Antibody Fv design against a cupin type-2 domain-containing protein

A tryptophan on a short helix was the landmark of the binding site on this target, a cupin type-2 domain-containing protein from Alphaproteobacteria. All structures and outcomes here were predicted by computer, and none was checked in the laboratory.

Target sequence: MAEKPTEATGLFDTYFQLRADGAAIPMAVTPSFWAELGTEALPFAGWLVSSFDMQPGTTHWECHPKGDELVVVLSGGIEVEFEGRTLSVAAGQTGFIPRGLWHRIVTREPSRTLFLTAGEGTEHRG

Starting Fv: VH: EVQLVESGGGLVQPGGSLRLSCAASGFTIRDYLMHWVRQAPGKGLEWVARINAYDDTTRYADSVKGRFTISADTSKNTAYLQMNSLRAEDTAVYYCAKGLEPPFEYIMGVWGQGTLVTVSS VL: DIQMTQSPSSLSASVGDRVTITCRASQDLYGFFDYRLAWYQQKPGKAPKLLIYWASRLHSGVPSRFSGSGSGTDFTLTISSLQPEDFATYYCQQNKSVLYTFGQGTKVEIK

Predicted complex (target, then binder):
């Protein structure tokens, strides 16, 4: 069981999952983090809190059918392109990405971001 | 330039052992998943094992679990596959592969040229 | 385990042809970002080479005549205009489970 941190954690060293019962569970970010997330070795439920240093570029179109997502811009700036509209998110702002909407992230300057993603990729089917 | 060079293949009798090496250059294996994938003559690809050299966690295909051990020596930037209790069906070309950068680490982006292991009486 | 079935096992084609290869998974491959499905190309005597990941994302340096599509359990690799260097065996691979599995391969031969 992951223990609650007693010291500050690095933004890219530790992600968290936020459970429905109010628990915030730390997860070490290692080279296998995304390979293990949602498996028996690293069970996941609720919201994922993750962080990225984004370089200029455009992501592929994506859709999160089972949960909403928030993006917080800590530095730089991004655009969230939806089908039919674009949402600019500057440093200090939060962008809301509703479930089921196709979107992509356009980054025009190096940007540091924090994502809060509900139910990402884990439709706990059953 | 990212390169992977496998070595240590050869002929071995059933029940024998062999250790394969995968020497990496152009990147630090501590920062990526490293894989072994094998291909029996005339057959398709079969994933064998994976190691996270940062924390030494490992995963194995059921066909080799208990007989093969993947390991890494970050000071030599080299991954290893220790193969014990070898069987004829382990005969294959063994490739090592490097995962892509996170969040794509489970995708095998760079492959070595392979080393042949033949298990025969 | 997630089983991966490719179709066809082999095909013959001419330079310039449009080629499609299908891959069916025994389970839905949707992951945290997109579908956990990759395509590899292998020429005789050579190591595999990554073509496509996340079902449709083209890996750096791969020619744009290659494309991937699909969702759920059904995926397709397409070569829009086959070139001489594309005669090879193609493998799909799921990476949703930590026990990765490949399709049995599709050999593309010159007609």
């Amino acid at each position: 069981m992951a223990e609650k941190p007693t010291e500050a954690t690095g933004l890219f060293d530790t992600y968290f999952q936020l459970r429905a019962d109010g628990a915030a569970i730390p997860m070490a970010v290692t080279p296998s983090f995304w390979a293990e997330l949602g498996t028996e070795a690293l069970p996941f439920a609720g919201w994922l809190v993750s962080s990225f240093d984004m370089q200029p570029g455009t992501t592929h179109w994506e859709c999160h059918p089972k949960g909403d997502e928030l993006v917080v811009v800590l530095s730089g700036g991004i655009e969230v392109e939806f089908e039919g509209r674009t949402l600019s998110v500057a440093a200090g702002q939060t962008g809301f990405i509703p479930r089921g909407l196709w979107h992509r992230i356009v980054t025009r300057e190096p940007s540091r971001t924090l994502f809060l993603t509900a139910g990402e990729g884990t439709e706990h089917r059953g | 330039e990212v390169q992977l060079v496998e070595s240590g293949g050869g002929l071995v009798q059933p029940g024998g052992s062999l250790r394969l090496s995968c020497a990496a250059s152009g990147f630090t294996i501590r920062d990526y998943l490293m894989h072994w994938v094998r291909q029996a003559p005339g057959k398709g690809l079969e994933w064998v094992a994976r190691i996270n050299a940062y924390d030494d966690t490992t995963r194995y295909a059921d066909s080799v679990k208990g007989r093969f051990t993947i390991s890494a020596d970050t000071s030599k930037n080299t991954a290893y596959l220790q193969m014990n209790s070898l069987r004829a069906e382990d005969t294959a070309v063994y490739y090592c592969a490097k995962g892509l950068e996170p969040p794509f680490e489970y995708i095998m982006g760079v492959w070595g040229q392979g080393t042949l292991v033949t298990v025969s009486s | 385990d997630i089983q991966m079935t490719q179709s066809p096992s082999s095909l013959s084609a001419s330079v310039g042809d449009r080629v499609t290869i299908t891959c069916r998974a025994s389970q839905d491959l949707y992951g945290f970002f997109d579908y956990r499905l990759a395509w590899y190309q292998q020429k005789p005597g050579k190591a595999p080479k990554l073509l496509i990941y996340w079902a449709s994302r083209l890996h750096s340096g791969v020619p744009s005549r290659f494309s991937g599509s699909g969702s759920g359990t059904d995926f397709t690799l397409t070569i829009s205009s086959l070139q001489p260097e594309d005669f090879a065996t193609y493998y799909c691979q799921q990476n949703k489970s930590v026990l990765y599995t490949f399709g049995q391969g599709t050999k593309v031969e010159i007609k």

HC and LC mark the antibody's heavy and light chains, each numbered sequentially. At the start, CDR-H3 and CDR-L1 met that tryptophan, target W34, while CDR-H2 lay against target T30 to S32 and paired two arginines with target E36. Each round modified the best design so far, called the reference.

1. HC N52->Y + LC R36->G vs. the reference: predicted binding was far weaker. HC N52 in CDR-H2 had hydrogen-bonded to target T30 and S32, and LC R36 in CDR-L1 to the backbone of target W34. The variant could not be placed reliably on the target. Tyrosine may have been too bulky, and glycine had no side chain to reach the helix, but their effects were not separated.

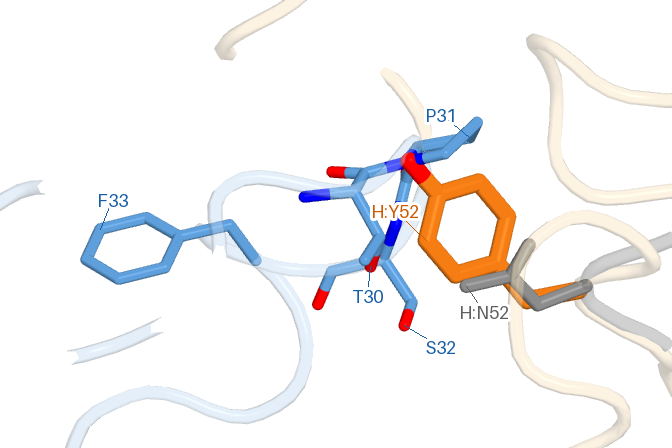
HC N52->Y overlaid on the reference pose near target T30 to F33, with the old side chain gray, the new one orange and target residues blue. The close-ups each come from a single predicted structure, whose polar contacts are dashed; the text goes by what most predictions agree on, which may be fewer bonds.

2. The HC D55->F mutant was expected to bind far less avidly than the reference. This CDR-H2 aspartate had only grazed target T30, yet no dependable binding geometry emerged without it. So slight a contact did not explain the loss.

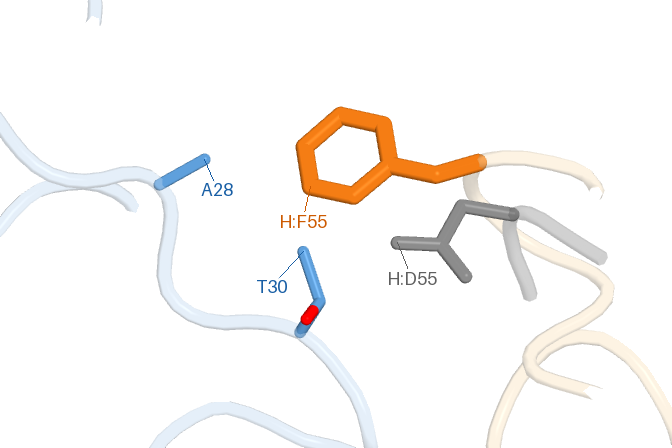
HC D55->F beside target A28 and T30.

3. There was reason to expect that HC P103->L made binding neither stronger nor weaker. In CDR-H3, leucine kept proline's contact with target W34 and also reached target F52. LC F32 gained a backbone hydrogen bond with target G121, and LC F33 met target T122. However, HC E105 lost its contact with target S32 and its bonds to the backbone of target F33 and W34, perhaps cancelling the gains. Proline was retained.

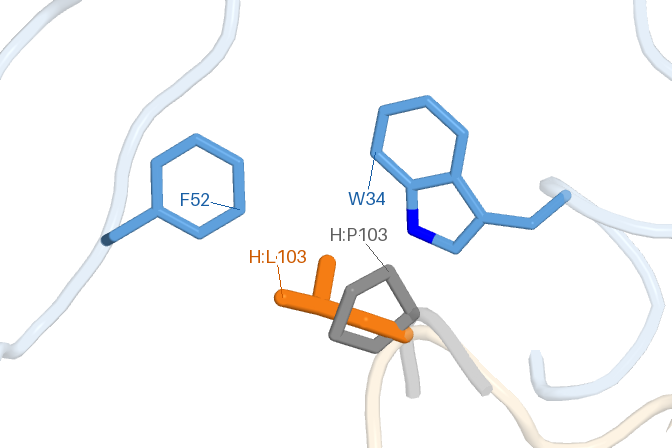
HC P103->L beside target W34 and F52.

4. HC D31->L + HC N52->W, applied to the reference, yielded a far looser predicted binder. HC D31 in CDR-H1 had only brushed target P31, whereas HC N52 had bonded to target T30 and S32. No trustworthy complex was obtained. As in round 1, a large ring may have fitted poorly in the asparagine's place, though neither round tested that alone.

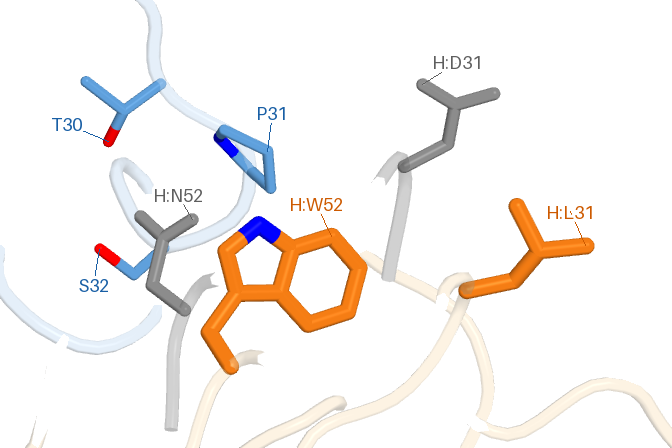
HC D31->L + HC N52->W near target T30, P31 and S32.

5. Once HC R50->H + HC Y106->F were in the sequence, computed affinity was far lower. HC R50 in CDR-H2 had formed a salt bridge with target E36, and HC Y106 in CDR-H3 had rested on target W34 and A35. The variant's placement was uncertain. Histidine, shorter and mostly neutral, probably could not keep the bridge, although the missing tyrosine hydroxyl may also have mattered.

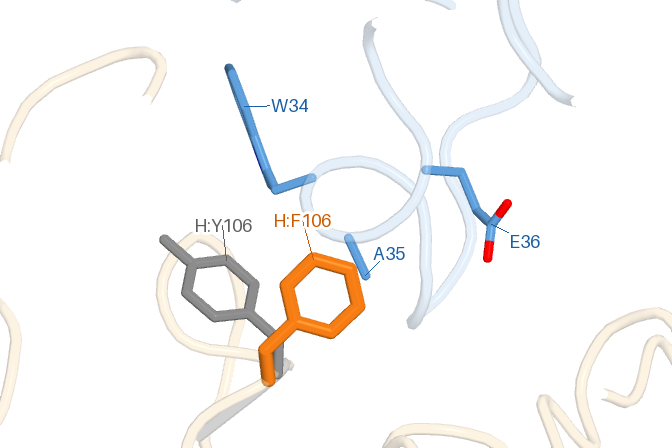
HC Y106->F overlaid on the reference pose near target W34, A35 and E36.

6. HC E105->P vs. the reference: about equivalent in predicted binding. The CDR-H3 glutamate had hydrogen-bonded to the backbone of target F33, W34 and A35, at the start of the helix, where acidic side chains often sit well. Proline gave up those bonds and the contact with target S32 but still lay against target P31 and W34. Its rigidity may have compensated. Glutamate stayed.

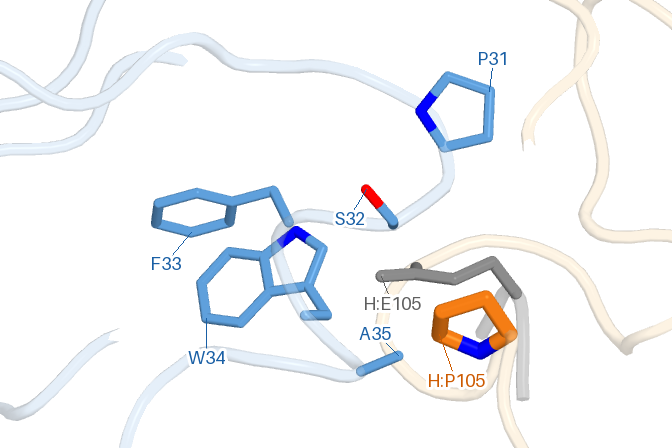
HC E105->P beside target P31 to A35.

7. The HC D31->N + LC F33->N mutant was predicted to bind more avidly than the reference. HC N31 grazed target P31 just as aspartate had. In CDR-L1, LC F33 had leaned on target W34, whereas LC N33 used its backbone to hydrogen-bond to target H124, and LC F32 gained a backbone bond with target G121. This suggested a better-seated loop, though neither substitution was tested alone. Both were carried into the new reference.

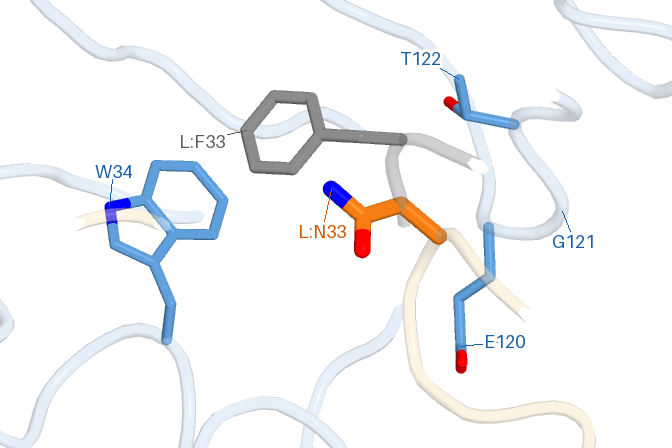
LC F33->N near target W34, E120, G121 and T122.

8. There was reason to expect that HC Y106->E made binding much weaker. Tyrosine had covered target W34 and A35, while glutamate reached only A35. LC Y30 and LC F32 also lost their hydrogen bonds to target G121, and LC F32 left target E120. A charged group was probably a poor replacement for a ring against these nonpolar side chains.

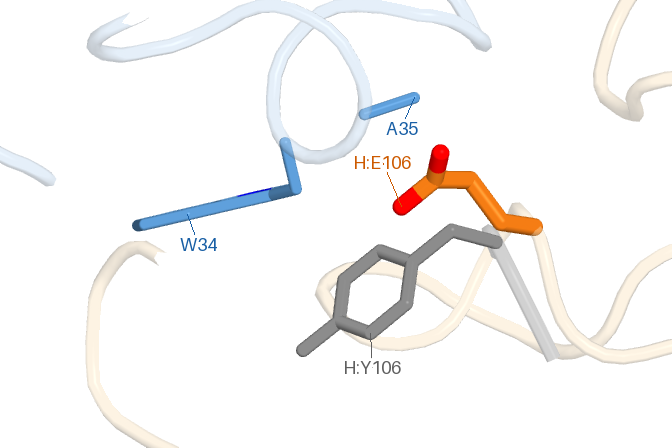
HC Y106->E beside target W34 and A35.

9. LC G31->H + LC Y53->K yielded a much looser binder in the prediction. In CDR-L1, glycine had skimmed target E120, and histidine instead skimmed target L37 and G38. LC F32 lost its contact with target E120 and its bond with target G121. LC position 53, in the framework, made no lasting target contact before or after. The loop may have needed glycine's flexibility, but an indirect effect of the lysine remained possible.

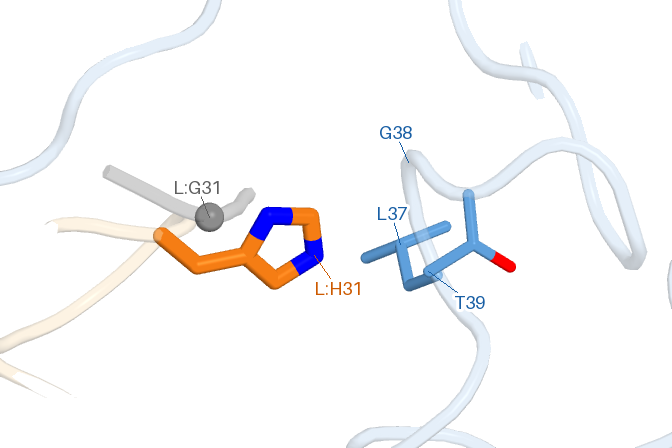
LC G31->H near target L37, G38 and T39.

10. With HC P103->E in the sequence, modelled affinity was essentially unchanged. Glutamate lay against target W34 as proline had. Together with leucine in round 3, this suggested that quite different side chains could supply the contact. The substitution was not kept.

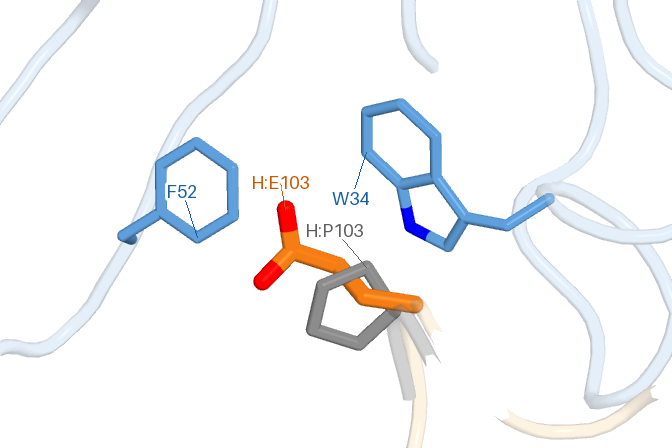
HC P103->E beside target W34 and F52.

11. HC R59->K vs. the reference: weaker predicted binding. The CDR-H2 arginine had formed a salt bridge with target E36, which lysine hardly reached. HC E105 also stopped packing against target A35, and LC F32 lost its bond with target G121. Positive charge alone seemed insufficient without arginine's reach and broad guanidinium group.

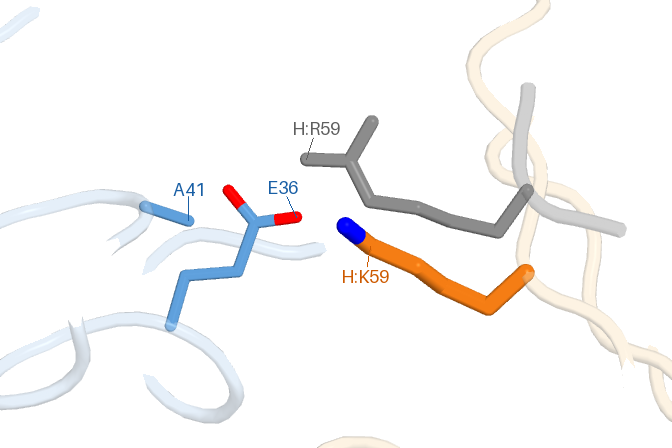
HC R59->K near target E36 and A41.

12. The LC N95->S mutant was expected to bind more avidly than the reference. The CDR-L3 asparagine had made no persistent target contact, and serine only brushed target T39. Elsewhere, LC S97 gained a hydrogen bond to target E40, LC V98 settled against target A41, and LC R36 bonded to the backbone of target A35, while LC R57 lost its bond to target H60. The smaller side chain may have let CDR-L3 sit closer. This variant became the reference.

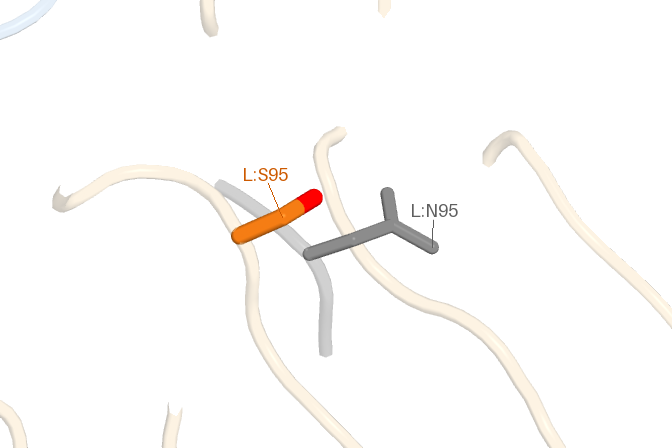
LC N95->S, with no target residue near enough to be drawn.

13. There was reason to expect that HC E105->D + HC I107->L left binding about the same. The shorter aspartate kept the bonds to the backbone of target W34 and A35, but lost the bond to target F33 and the contact with target S32. LC Y30 gained a bond to the backbone of target G119, possibly offsetting this. Neither residue at HC position 107 in CDR-H3 engaged the target steadily. The pair was not adopted.

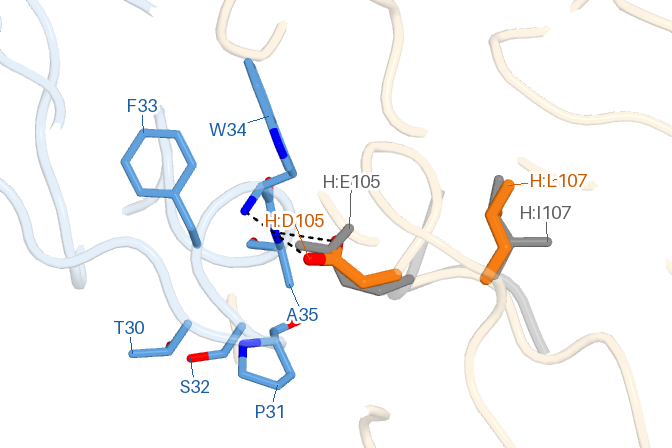
HC E105->D + HC I107->L near target T30 to A35.

14. HC Y106->F + LC F32->R, applied to the reference, yielded a far looser predicted binder. LC F32 had nestled among target W34, L37, F44 and L48, and HC Y106 against target W34 and A35. The variant found no convincing position. Arginine's charge probably suited that hydrophobic patch poorly, but HC Y106->F, also present in round 5, could have contributed.

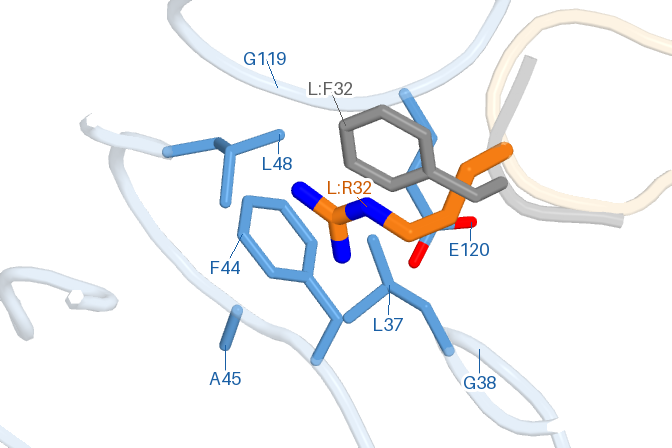
LC F32->R overlaid on the reference pose near target L37, F44, L48 and E120.

15. Once HC E105->D alone was in the sequence, predicted affinity was about unchanged. Aspartate again bonded to the backbone of target W34 and A35 but not F33, and no longer packed against target S32 or A35. New bonds from LC Y30 and LC K96 to the backbone of target G119 and G38, respectively, may have made up the difference. The reference stood.

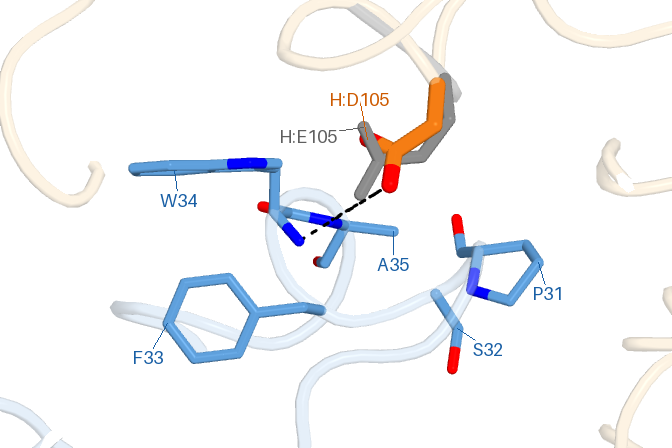
HC E105->D beside target P31 to A35.

The best design came from round 12 and carried HC D31->N + LC F33->N + LC N95->S. It was predicted to bind far better than the starting Fv, with moderate confidence in its modelled interface.

Final Fv: VH: EVQLVESGGGLVQPGGSLRLSCAASGFTIRNYLMHWVRQAPGKGLEWVARINAYDDTTRYADSVKGRFTISADTSKNTAYLQMNSLRAEDTAVYYCAKGLEPPFEYIMGVWGQGTLVTVSS VL: DIQMTQSPSSLSASVGDRVTITCRASQDLYGFNDYRLAWYQQKPGKAPKLLIYWASRLHSGVPSRFSGSGSGTDFTLTISSLQPEDFATYYCQQSKSVLYTFGQGTKVEIK

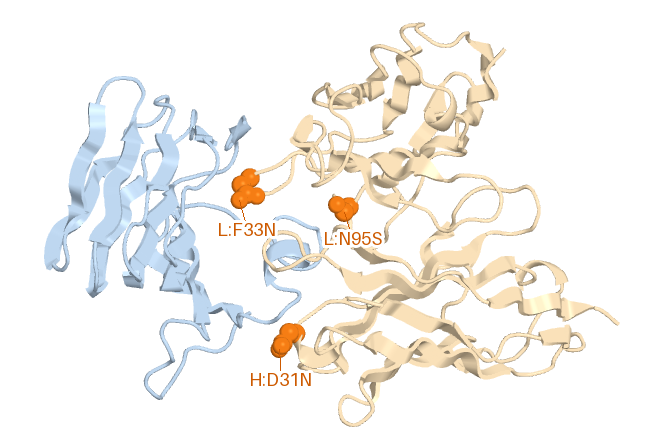
The final complex, with the target pale blue, the binder pale orange and the side chains that differ from the start as orange spheres.

Overall, the predictions favored a binder that surrounded target W34, with tyrosine at HC 106, a hydrophobic ring at LC 32 extending to target L37, F44 and L48, and LC R36 bonding to the helix backbone. They also favored arginines at HC 50 and HC 59 facing target E36, and a small polar residue at HC 52 beside target T30 and S32. Of these positions, only HC 59 and HC 106 were changed alone, so the other preferences were less certain.

Gains came with small polar residues at the margins, serine at LC 95 and the asparagine pair at HC 31 and LC 33, accompanied by new light-chain contacts. HC 103 and HC 105 tolerated varied side chains without benefit. The predictions disfavored glutamate at HC 106, lysine at HC 59 and phenylalanine at HC 55. On paired evidence only, they also argued against bulky residues at HC 52 or LC 31 and a positive charge at LC 32.